# Antibody mutations at a charged site on a SpoVG family protein

How does an antibody grip a surface crowded with positive charge? This site on the SpoVG family protein of *Clostridium tyrobutyricum* mixes arginines and lysines with a few acidic residues and hydrophobic patches. Burying any charge is costly unless a partner replaces the water it loses.

Target: MEISNIRIVKRQPVGDRPSKLLAFASVIIDGGIAIHDIRIIRGDKELFLAFPIRVRKNGTRADIVHPINTETRNLLTKAIIDKFREETNEEIASSSGVTSE

Starting antibody Fv: VH: EVQLVESGGDLVKPGGSLKLSCAASGFSISNYWMSWVRQTPDKRLEWVATIDDDGDDTYYPDSVKGRFTISRDNAKNTLYLQMSSLKSEDSAMYYCARIDRDLFAILDYWGQGTLVTVSA VL: DIVMTQSPSSLTVTAGEKVTMSCTSSQSFDEDHSNGYLVTWYQQKPGQPPKVLIYWATQKESGVPDRFTGSGSGTDFTLTISSVQAEDLAVYYCQNTYDLPLTFGGGTKLELK

Backbone model:
């Protein structure tokens, strides 16, 4: 599976609280499918991705697109998070703080 | 500092009405979805209502739908719960809570609660 | 509605012991992060409101001690306290944070001898 055209949009601060949501990402899969609105989330020990959902009128959730196996999830996560770190130069306590080990 | 303070809990008779308020400070509720969650005397937690950030959409479980109305006044930084046709099973501590929509339906901060007792 | 079932209903342990409590959902959750294990654990100490402990089944909220660990998959989720301390006296709730209606488990009360 080929992942290309990774674009990162840093989240604009909303309100007065630190947010676990750091950025949105988009990618192209196999040169033919674009996925938008992938969320980059600050976790306890690492960054991870949340994939797009839609909230229906009645409040229930509908999944739009997500990986269905661990291999695909890991490929997307690595590609997108590596791109995020490259663009932000932001030190992320769970991941960048251990690079010298 | 984030603070949620509920008020308006009281003793009411079955069939009665009551309006709860939740005053927020240390943050703007206009940036959050807000919820009410109740804790019954047996310590069970039950979700009661959720309202989106501008008040356009509201959600309720079947147990209170049609009897309870959640509302908000973002200018006053205040959340409300209008309760009507109250039943003895509505007796509970009512908590105001905010929702972290970045992580979906996580109730990331709760107030101290206001006690509602429905008794003949 | 997704039913969340917690066990045991109460535990009495000595400080320093390892404690494990379980939460079972009536519906399997997806494994990925956007639809993953949207199960949240709350801690409620006596006289206090509930407080987020673990979100997305495994992620510790800021300020939560390392002795707390969330785990599980599918329908079966576990909260573990590796070495119980006196301040851990509380009721622990799991919650479906996947879809409406948001439903809670019945709670596990932790008591110290």
């Amino acid at each position: 599976m080929e992942i290309s055209n990774i674009r990162i949009v840093k989240r604009q601060p909303v309100g007065d609280r630190p947010s676990k949501l750091l950025a949105f990402a988009s990618v192209i899969i196999d040169g033919g499918i674009a996925i938008h609105d992938i969320r980059i989330i600050r976790g306890d020990k690492e960054l991870f991705l949340a994939f797009p959902i839609r909230v229906r009128k009645n409040g229930t959730r509908a999944d739009i697109v997500h990986p269905i196996n661990t291999e695909t999830r890991n490929l997307l996560t690595k590609a997108i998070i590596d791109k995020f770190r490259e663009e932000t130069n932001e030190e992320i306590a769970s991941s960048s703080g251990v690079t010298s080990e | 500092e984030v603070q949620l303070v509920e008020s308006g809990g009281d003793l009411v008779k079955p069939g009665g009405s009551l309006k709860l308020s939740c005053a927020a400070s240390g943050f703007s509720i206009s940036n959050y979805w807000m919820s009410w969650v109740r804790q019954t005397p047996d310590k069970r937690l039950e979700w009661v209502a959720t309202i989106d950030d501008d008040g356009d959409d509201t959600y309720y479980p079947d147990s209170v739908k049609g009897r309870f109305t959640i509302s908000r006044d973002n200018a006053k930084n205040t959340l409300y719960l209008q309760m009507s046709s109250l039943k003895s099973e509505d007796s509970a501590m009512y908590y105001c809570a905010r929702i972290d929509r970045d992580l979906f339906a996580i109730l990331d901060y709760w107030g101290q609660g206001t006690l509602v007792t429905v008794s003949a | 509605d997704i039913v969340m079932t917690q066990s045991p209903s109460s535990l009495t342990v000595t400080a320093g012991e390892k404690v494990t409590m379980s939460c079972t959902s009536s519906q399997s959750f997806d494994e990925d992060h956007s639809n993953g294990y949207l199960v949240t654990w709350y801690q409620q100490k006596p006289g206090q409101p509930p407080k987020v402990l673990i979100y997305w089944a495994t992620q510790k909220e800021s300020g939560v001690p390392d002795r707390f660990t969330g785990s599980g998959s599918g329908t079966d989720f576990t909260l573990t306290i590796s070495s119980v301390q006196a301040e851990d006296l509380a009721v622990y709730y799991c919650q479906n944070t996947y879809d409406l209606p948001l439903t809670f488990g019945g709670g596990t009360k932790l008591e110290l001898k």

All structures are modelled, and all binding effects are predicted from them rather than measured. Numbering is sequential along each chain. Antibody residues are marked VH or VL, and unmarked residues belong to the target. Each candidate is built from and compared with the current lead, initially the starting design.

## VL D32S and VL Y55L

VL D32 in CDR-L1 grazes H66, P67 and R73, while framework VL Y55 rests against K20. What do smaller side chains do here?

Prediction: The pair is computed to be about neutral and is not kept. Serine grazes only H66, and leucine still meets K20, suggesting that this contact needs no aromatic ring.

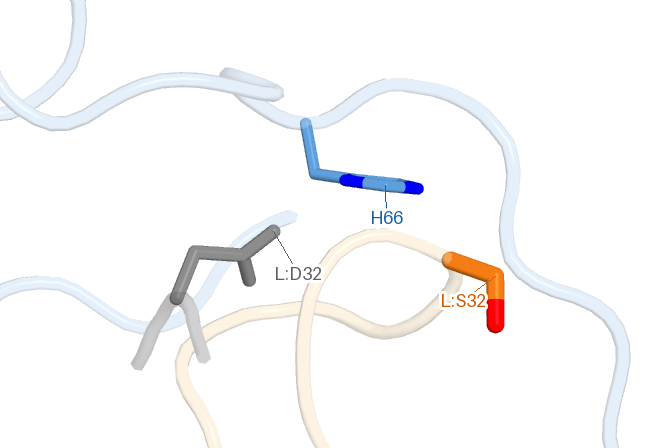
VL D32S near H66, with the old side chain gray, the new one orange and the target blue. In every panel, a dashed line is a polar contact in that particular model; the description keeps to bonds found in a majority of the models.

## VL Y55H and VL L100D

VL Y55 lies against K20, and VL L100 in CDR-L3 against G59. Do more polar residues suit these spots?

Prediction: They are computed to be strongly unfavorable and are dropped. No reliable pose emerges, so lost nonpolar packing is only a possible cause.

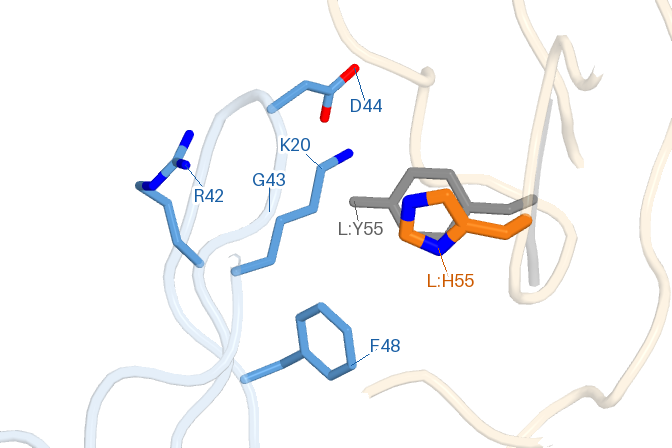
VL Y55H with target K20, R42, D44 and F48.

## VL D32N and VL T97S

VL D32 skims H66, P67 and R73, and VL T97 in CDR-L3 has no persistent target partner. Do two conservative mutations matter?

Prediction: Computed to be favorable, this candidate becomes the current lead. Asparagine brushes H66 and I68, and serine gains no lasting contact, which leaves the improvement unexplained.

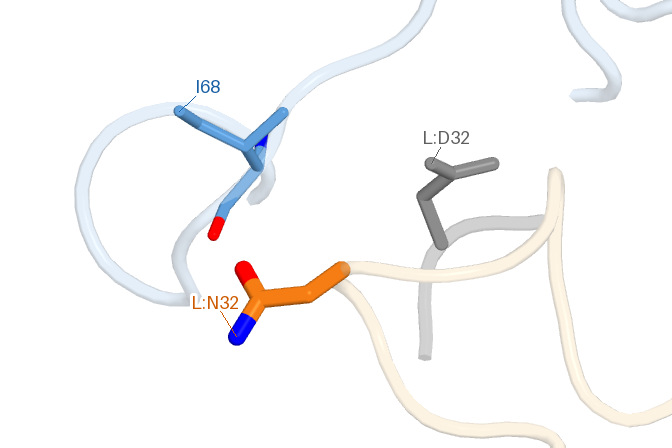
VL D32N with target I68.

## VL N32T and VL K60I

VL N32 brushes H66 and I68. VL K60 in CDR-L2 forms a salt bridge with D44 but sits near positive K45. How do threonine and isoleucine compare?

Prediction: The result is computed to be unfavorable, so the lead stands. Threonine grazes D63. Isoleucine touches D44 without pairing with its charge, a plausible cost.

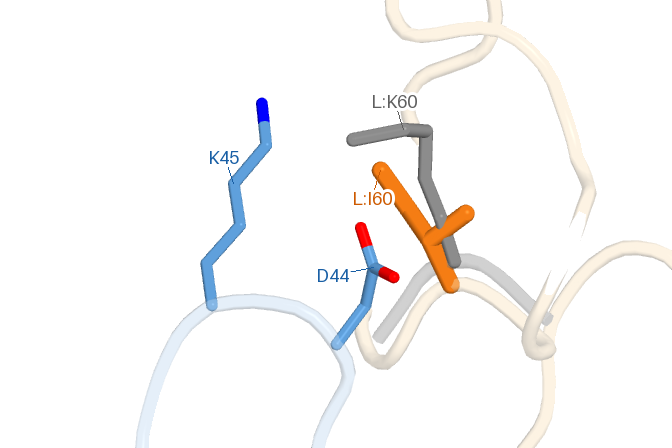
VL K60I with target D44 and K45.

## VH Y59M and VH F104R

VH Y59 in CDR-H2 covers N58 and G59, and VH F104 in CDR-H3 meets I53. What follows from replacing both rings?

Prediction: This candidate is computed to be strongly unfavorable and is discarded. Its pose is uncertain, but arginine may fit poorly beside hydrophobic I53 on an already positive surface.

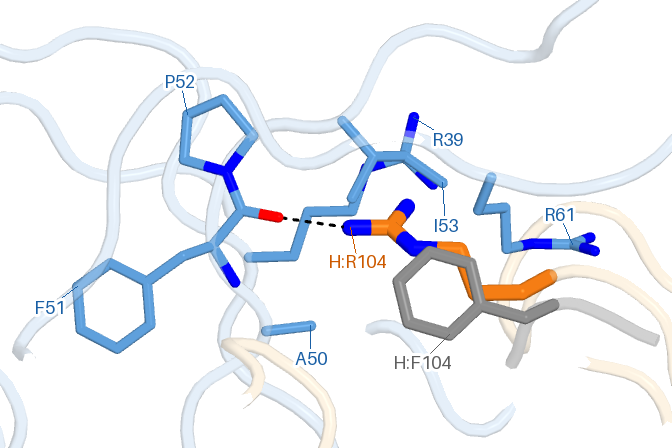
VH F104R with target R39, I53 and R61.

## VH Y59S and VL Y55E

VH Y59 contacts N58 and G59, while VL Y55 touches K20 and hydrogen-bonds to the R42 backbone. How do serine and glutamate fare?

Prediction: Together they are computed to be strongly unfavorable, leaving the lead unchanged. There is no dependable pose, though losing two broad packing surfaces could contribute.

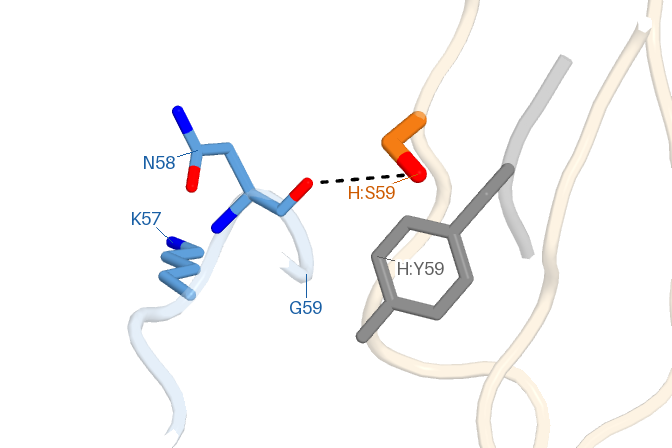
VH Y59S with target K57, N58 and G59.

## VH D102G and VL D99Q

VH D102 in CDR-H3 forms a salt bridge with R11, hydrogen-bonds to S19 and touches L21. VL D99 in CDR-L3 contacts T60 and R61, hydrogen-bonding to the latter's backbone. What happens without these acids?

Prediction: The pair is computed to be favorable and joins the lead. Glutamine preserves the contacts at its position, while glycine only grazes L21, R39, I41 and A50. VH D100 gains a hydrogen bond to the K20 backbone, and VH Y59 trades N58 for V55 and K57. Glycine may let the loop resettle, but neither mutation is tested alone.

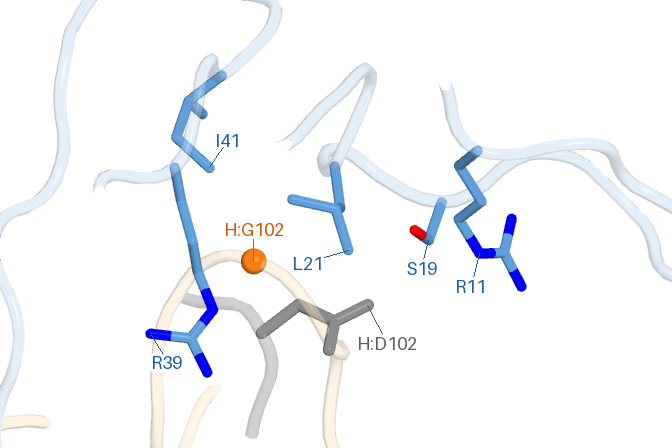
VH D102G with target R11, S19, L21, R39 and I41.

## VH G26S and VL N32G

VH G26 in CDR-H1 lightly touches G15, D16 and R17, and VL N32 now skims P67. What does removing one glycine and adding another do?

Prediction: The effect is computed to be roughly neutral, and the lead stays. Serine grazes G15 and glycine grazes P67 and R73, so both remain peripheral.

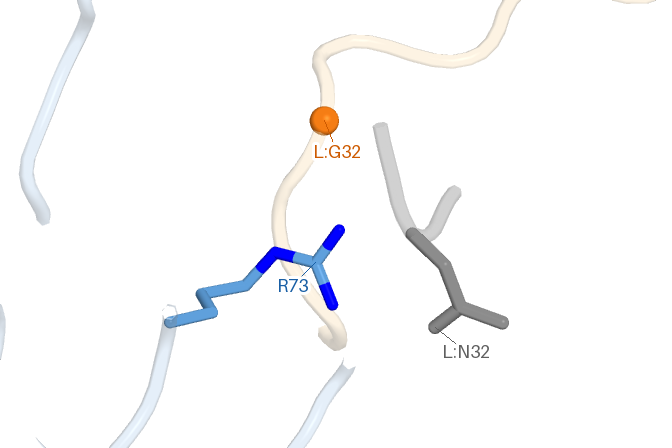
VL N32G with target R73.

## VH R98E and VL L100R

VH R98 in CDR-H3 just reaches R17 and P18. VL L100 lies against G59, their backbones hydrogen-bonded. How does the site respond to rearranged charges?

Prediction: The combination is computed to be strongly unfavorable and is set aside. Glutamate gains a salt bridge with R17, but the new arginine approaches R61 and the pose shifts, taking VH W33 and VH Y59 off V55. Repulsion and lost packing may outweigh the gain.

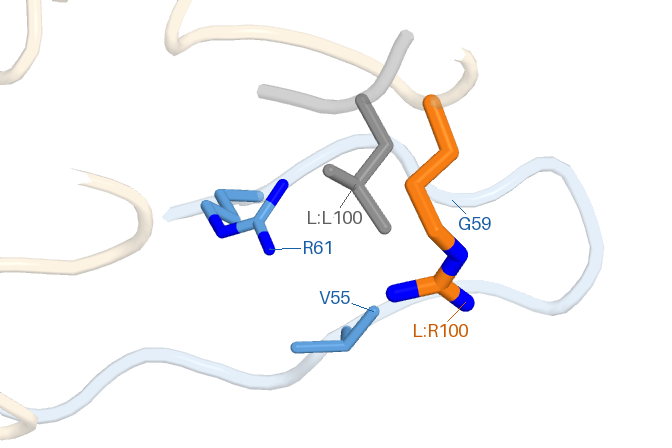
VL L100R with target V55, G59 and R61.

## VH R101Q and VL Y55M

VH R101 in CDR-H3 sits near positive R11, touches L21 and hydrogen-bonds through its backbone to R39. VL Y55 engages K20 and the R42 backbone. Do flexible, neutral replacements suit them?

Prediction: These mutations are computed to be unfavorable and are not retained. Glutamine contacts S19 and L21, and methionine keeps K20. Losing the hydrogen bonds to R39 and R42 may cost more than the relieved repulsion saves.

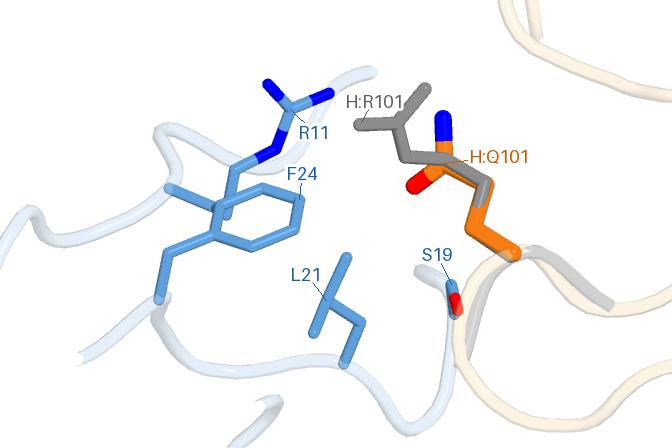
VH R101Q with target R11, S19 and L21.

## VL Q59N and VL K60R

In CDR-L2, VL Q59 touches F48 and hydrogen-bonds to the D44 backbone, while VL K60 pairs with D44's charge. What changes with close chemical relatives?

Prediction: The exchange is computed to be about neutral, so the lead holds. Asparagine leaves F48 for G43, but the hydrogen bond and salt bridge to D44 survive, probably explaining the tolerance.

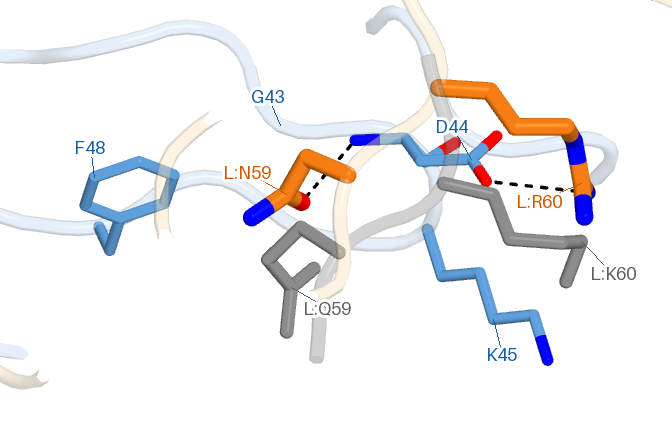
VL Q59N and VL K60R with target G43, D44, K45 and F48.

## VH N31I and VH G102K

VH N31 in CDR-H1 hydrogen-bonds to D16, and VH G102 skims L21, R39, I41 and A50. What do isoleucine and lysine bring?

Prediction: Computed to be strongly unfavorable, the pair is dropped. No trustworthy pose results. Isoleucine's side chain cannot hydrogen-bond, and lysine may be crowded or repelled near R39.

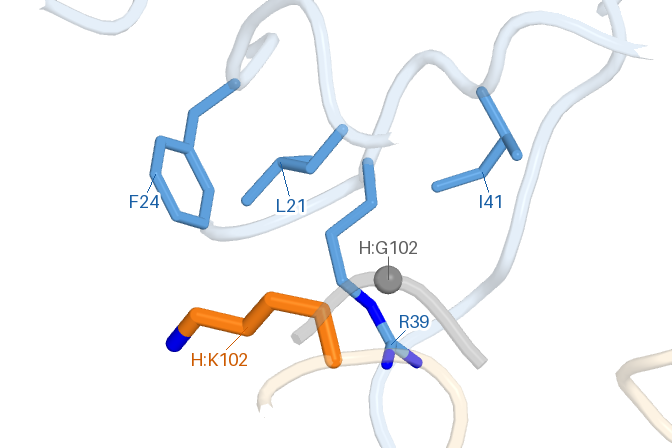
VH G102K with target L21, F24, R39 and I41.

## VL S34P and VL L100I

VL S34 in CDR-L1 hydrogen-bonds through its backbone to R73, and VL L100 holds G59. How do more rigid residues behave?

Prediction: They are computed to be strongly unfavorable and go no further. Isoleucine preserves the G59 contacts, while proline meets F51, D63 and H66 but loses the R73 bond. Its ring may distort the loop, though either mutation could contribute.

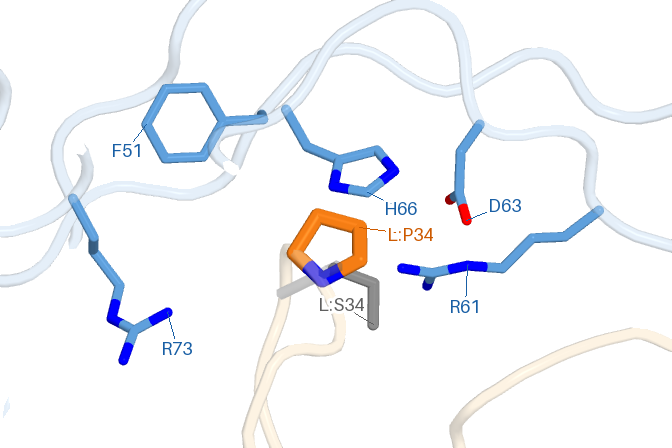
VL S34P with target F51, D63, H66 and R73.

## VH F104M and VL Y98F

VH F104 rests on I53 and V55, and VL Y98 in CDR-L3 lies against R61. Are similar nonpolar side chains interchangeable with them?

Prediction: The swap is computed to be strongly unfavorable, and the lead remains. Without a reliable pose, it is unclear whether the lost VH ring or VL hydroxyl matters more.

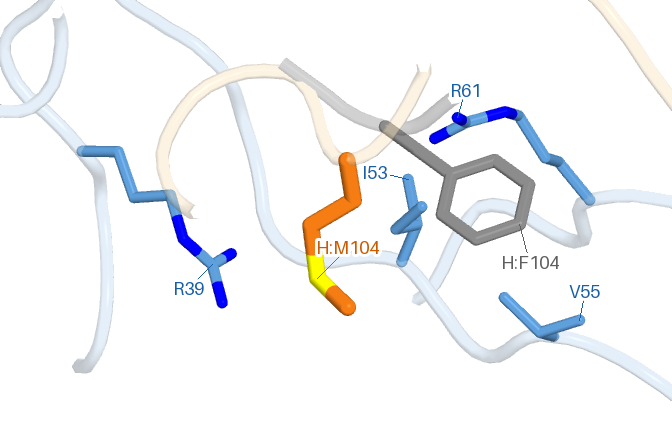
VH F104M with target R39, I53, V55 and R61.

## VH F27V and VH D100S

VH F27 in CDR-H1 touches D16. VH D100 in CDR-H3 lies against K20 and hydrogen-bonds to its backbone. What does trimming both do?

Prediction: Trimming is computed to be strongly unfavorable and is not adopted. Valine has no stable target contact, and serine hardly reaches K20. Losing an acid beside this lysine may be part of the cost.

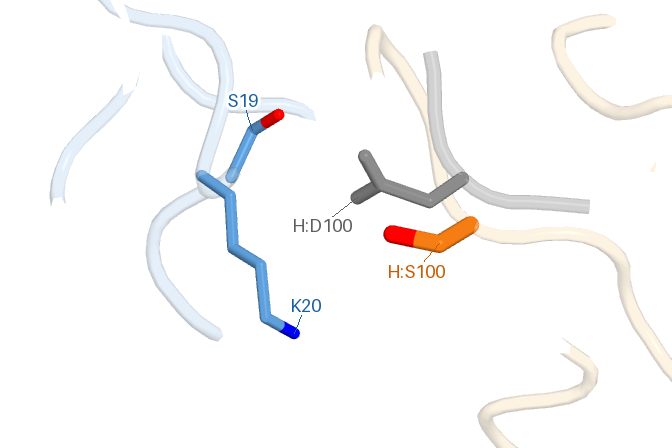
VH D100S with target S19 and K20.

## VH R101E and VH A105F

VH R101 contacts L21 and R39 near positive R11, while VH A105, also in CDR-H3, has no consistent partner. What comes of reversing a charge and adding a ring?

Prediction: This candidate is computed to be favorable and becomes the current lead. Glutamate keeps the L21 and R39 contacts and forms a salt bridge with R11. The new phenylalanine takes over V55 from VH F104. Both charge pairing and hydrophobic packing plausibly help.

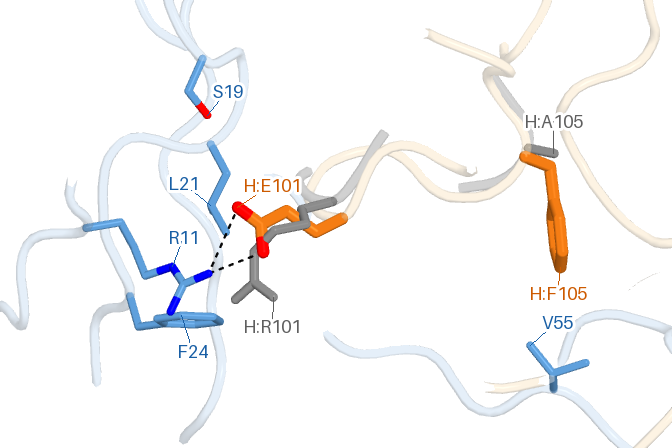
VH R101E and VH A105F with target R11, L21 and V55.

## The final design

The best design carries VH R101E, VH D102G, VH A105F, VL D32N, VL T97S and VL D99Q. Together they are computed to be strongly favorable relative to the start.

Final sequence: VH: EVQLVESGGDLVKPGGSLKLSCAASGFSISNYWMSWVRQTPDKRLEWVATIDDDGDDTYYPDSVKGRFTISRDNAKNTLYLQMSSLKSEDSAMYYCARIDEGLFFILDYWGQGTLVTVSA VL: DIVMTQSPSSLTVTAGEKVTMSCTSSQSFDENHSNGYLVTWYQQKPGQPPKVLIYWATQKESGVPDRFTGSGSGTDFTLTISSVQAEDLAVYYCQNSYQLPLTFGGGTKLELK

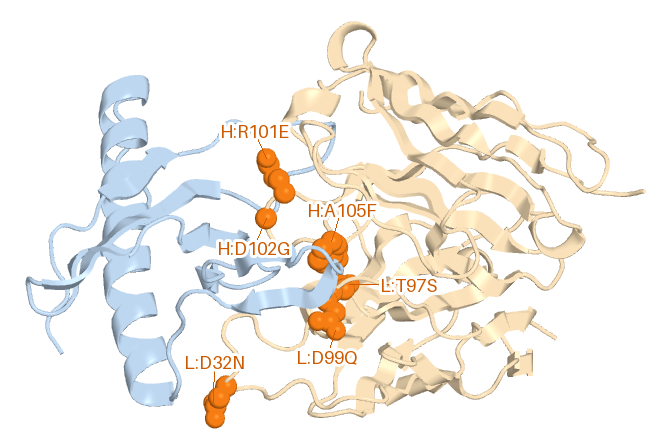
The final complex, with the target pale blue, the antibody pale orange and mutated side chains as orange spheres.

## What this target wants from a binder

The predictions favor precisely placed charges: acids at VH 101 for R11, VH 100 beside K20 and VL 61 for R17 and K20, plus lysine or arginine at VL 60 for D44. Acids are not needed everywhere, since glycine at VH 102 and glutamine at VL 99 are favored together.

For packing, they favor aromatics at VH 59 and VH 105 around V55, and retaining VH F104, VL Y98 against R61 and VL L100 against G59. VH L103 and VL W56, never varied, cover I41. VL 55 suits tyrosine against K20, with leucine apparently tolerated.

The predictions argue against new positive charges at VH 102, VH 104 or VL 100, and against proline at VL 34. Because every mutation has a partner, these single-position preferences remain inferences.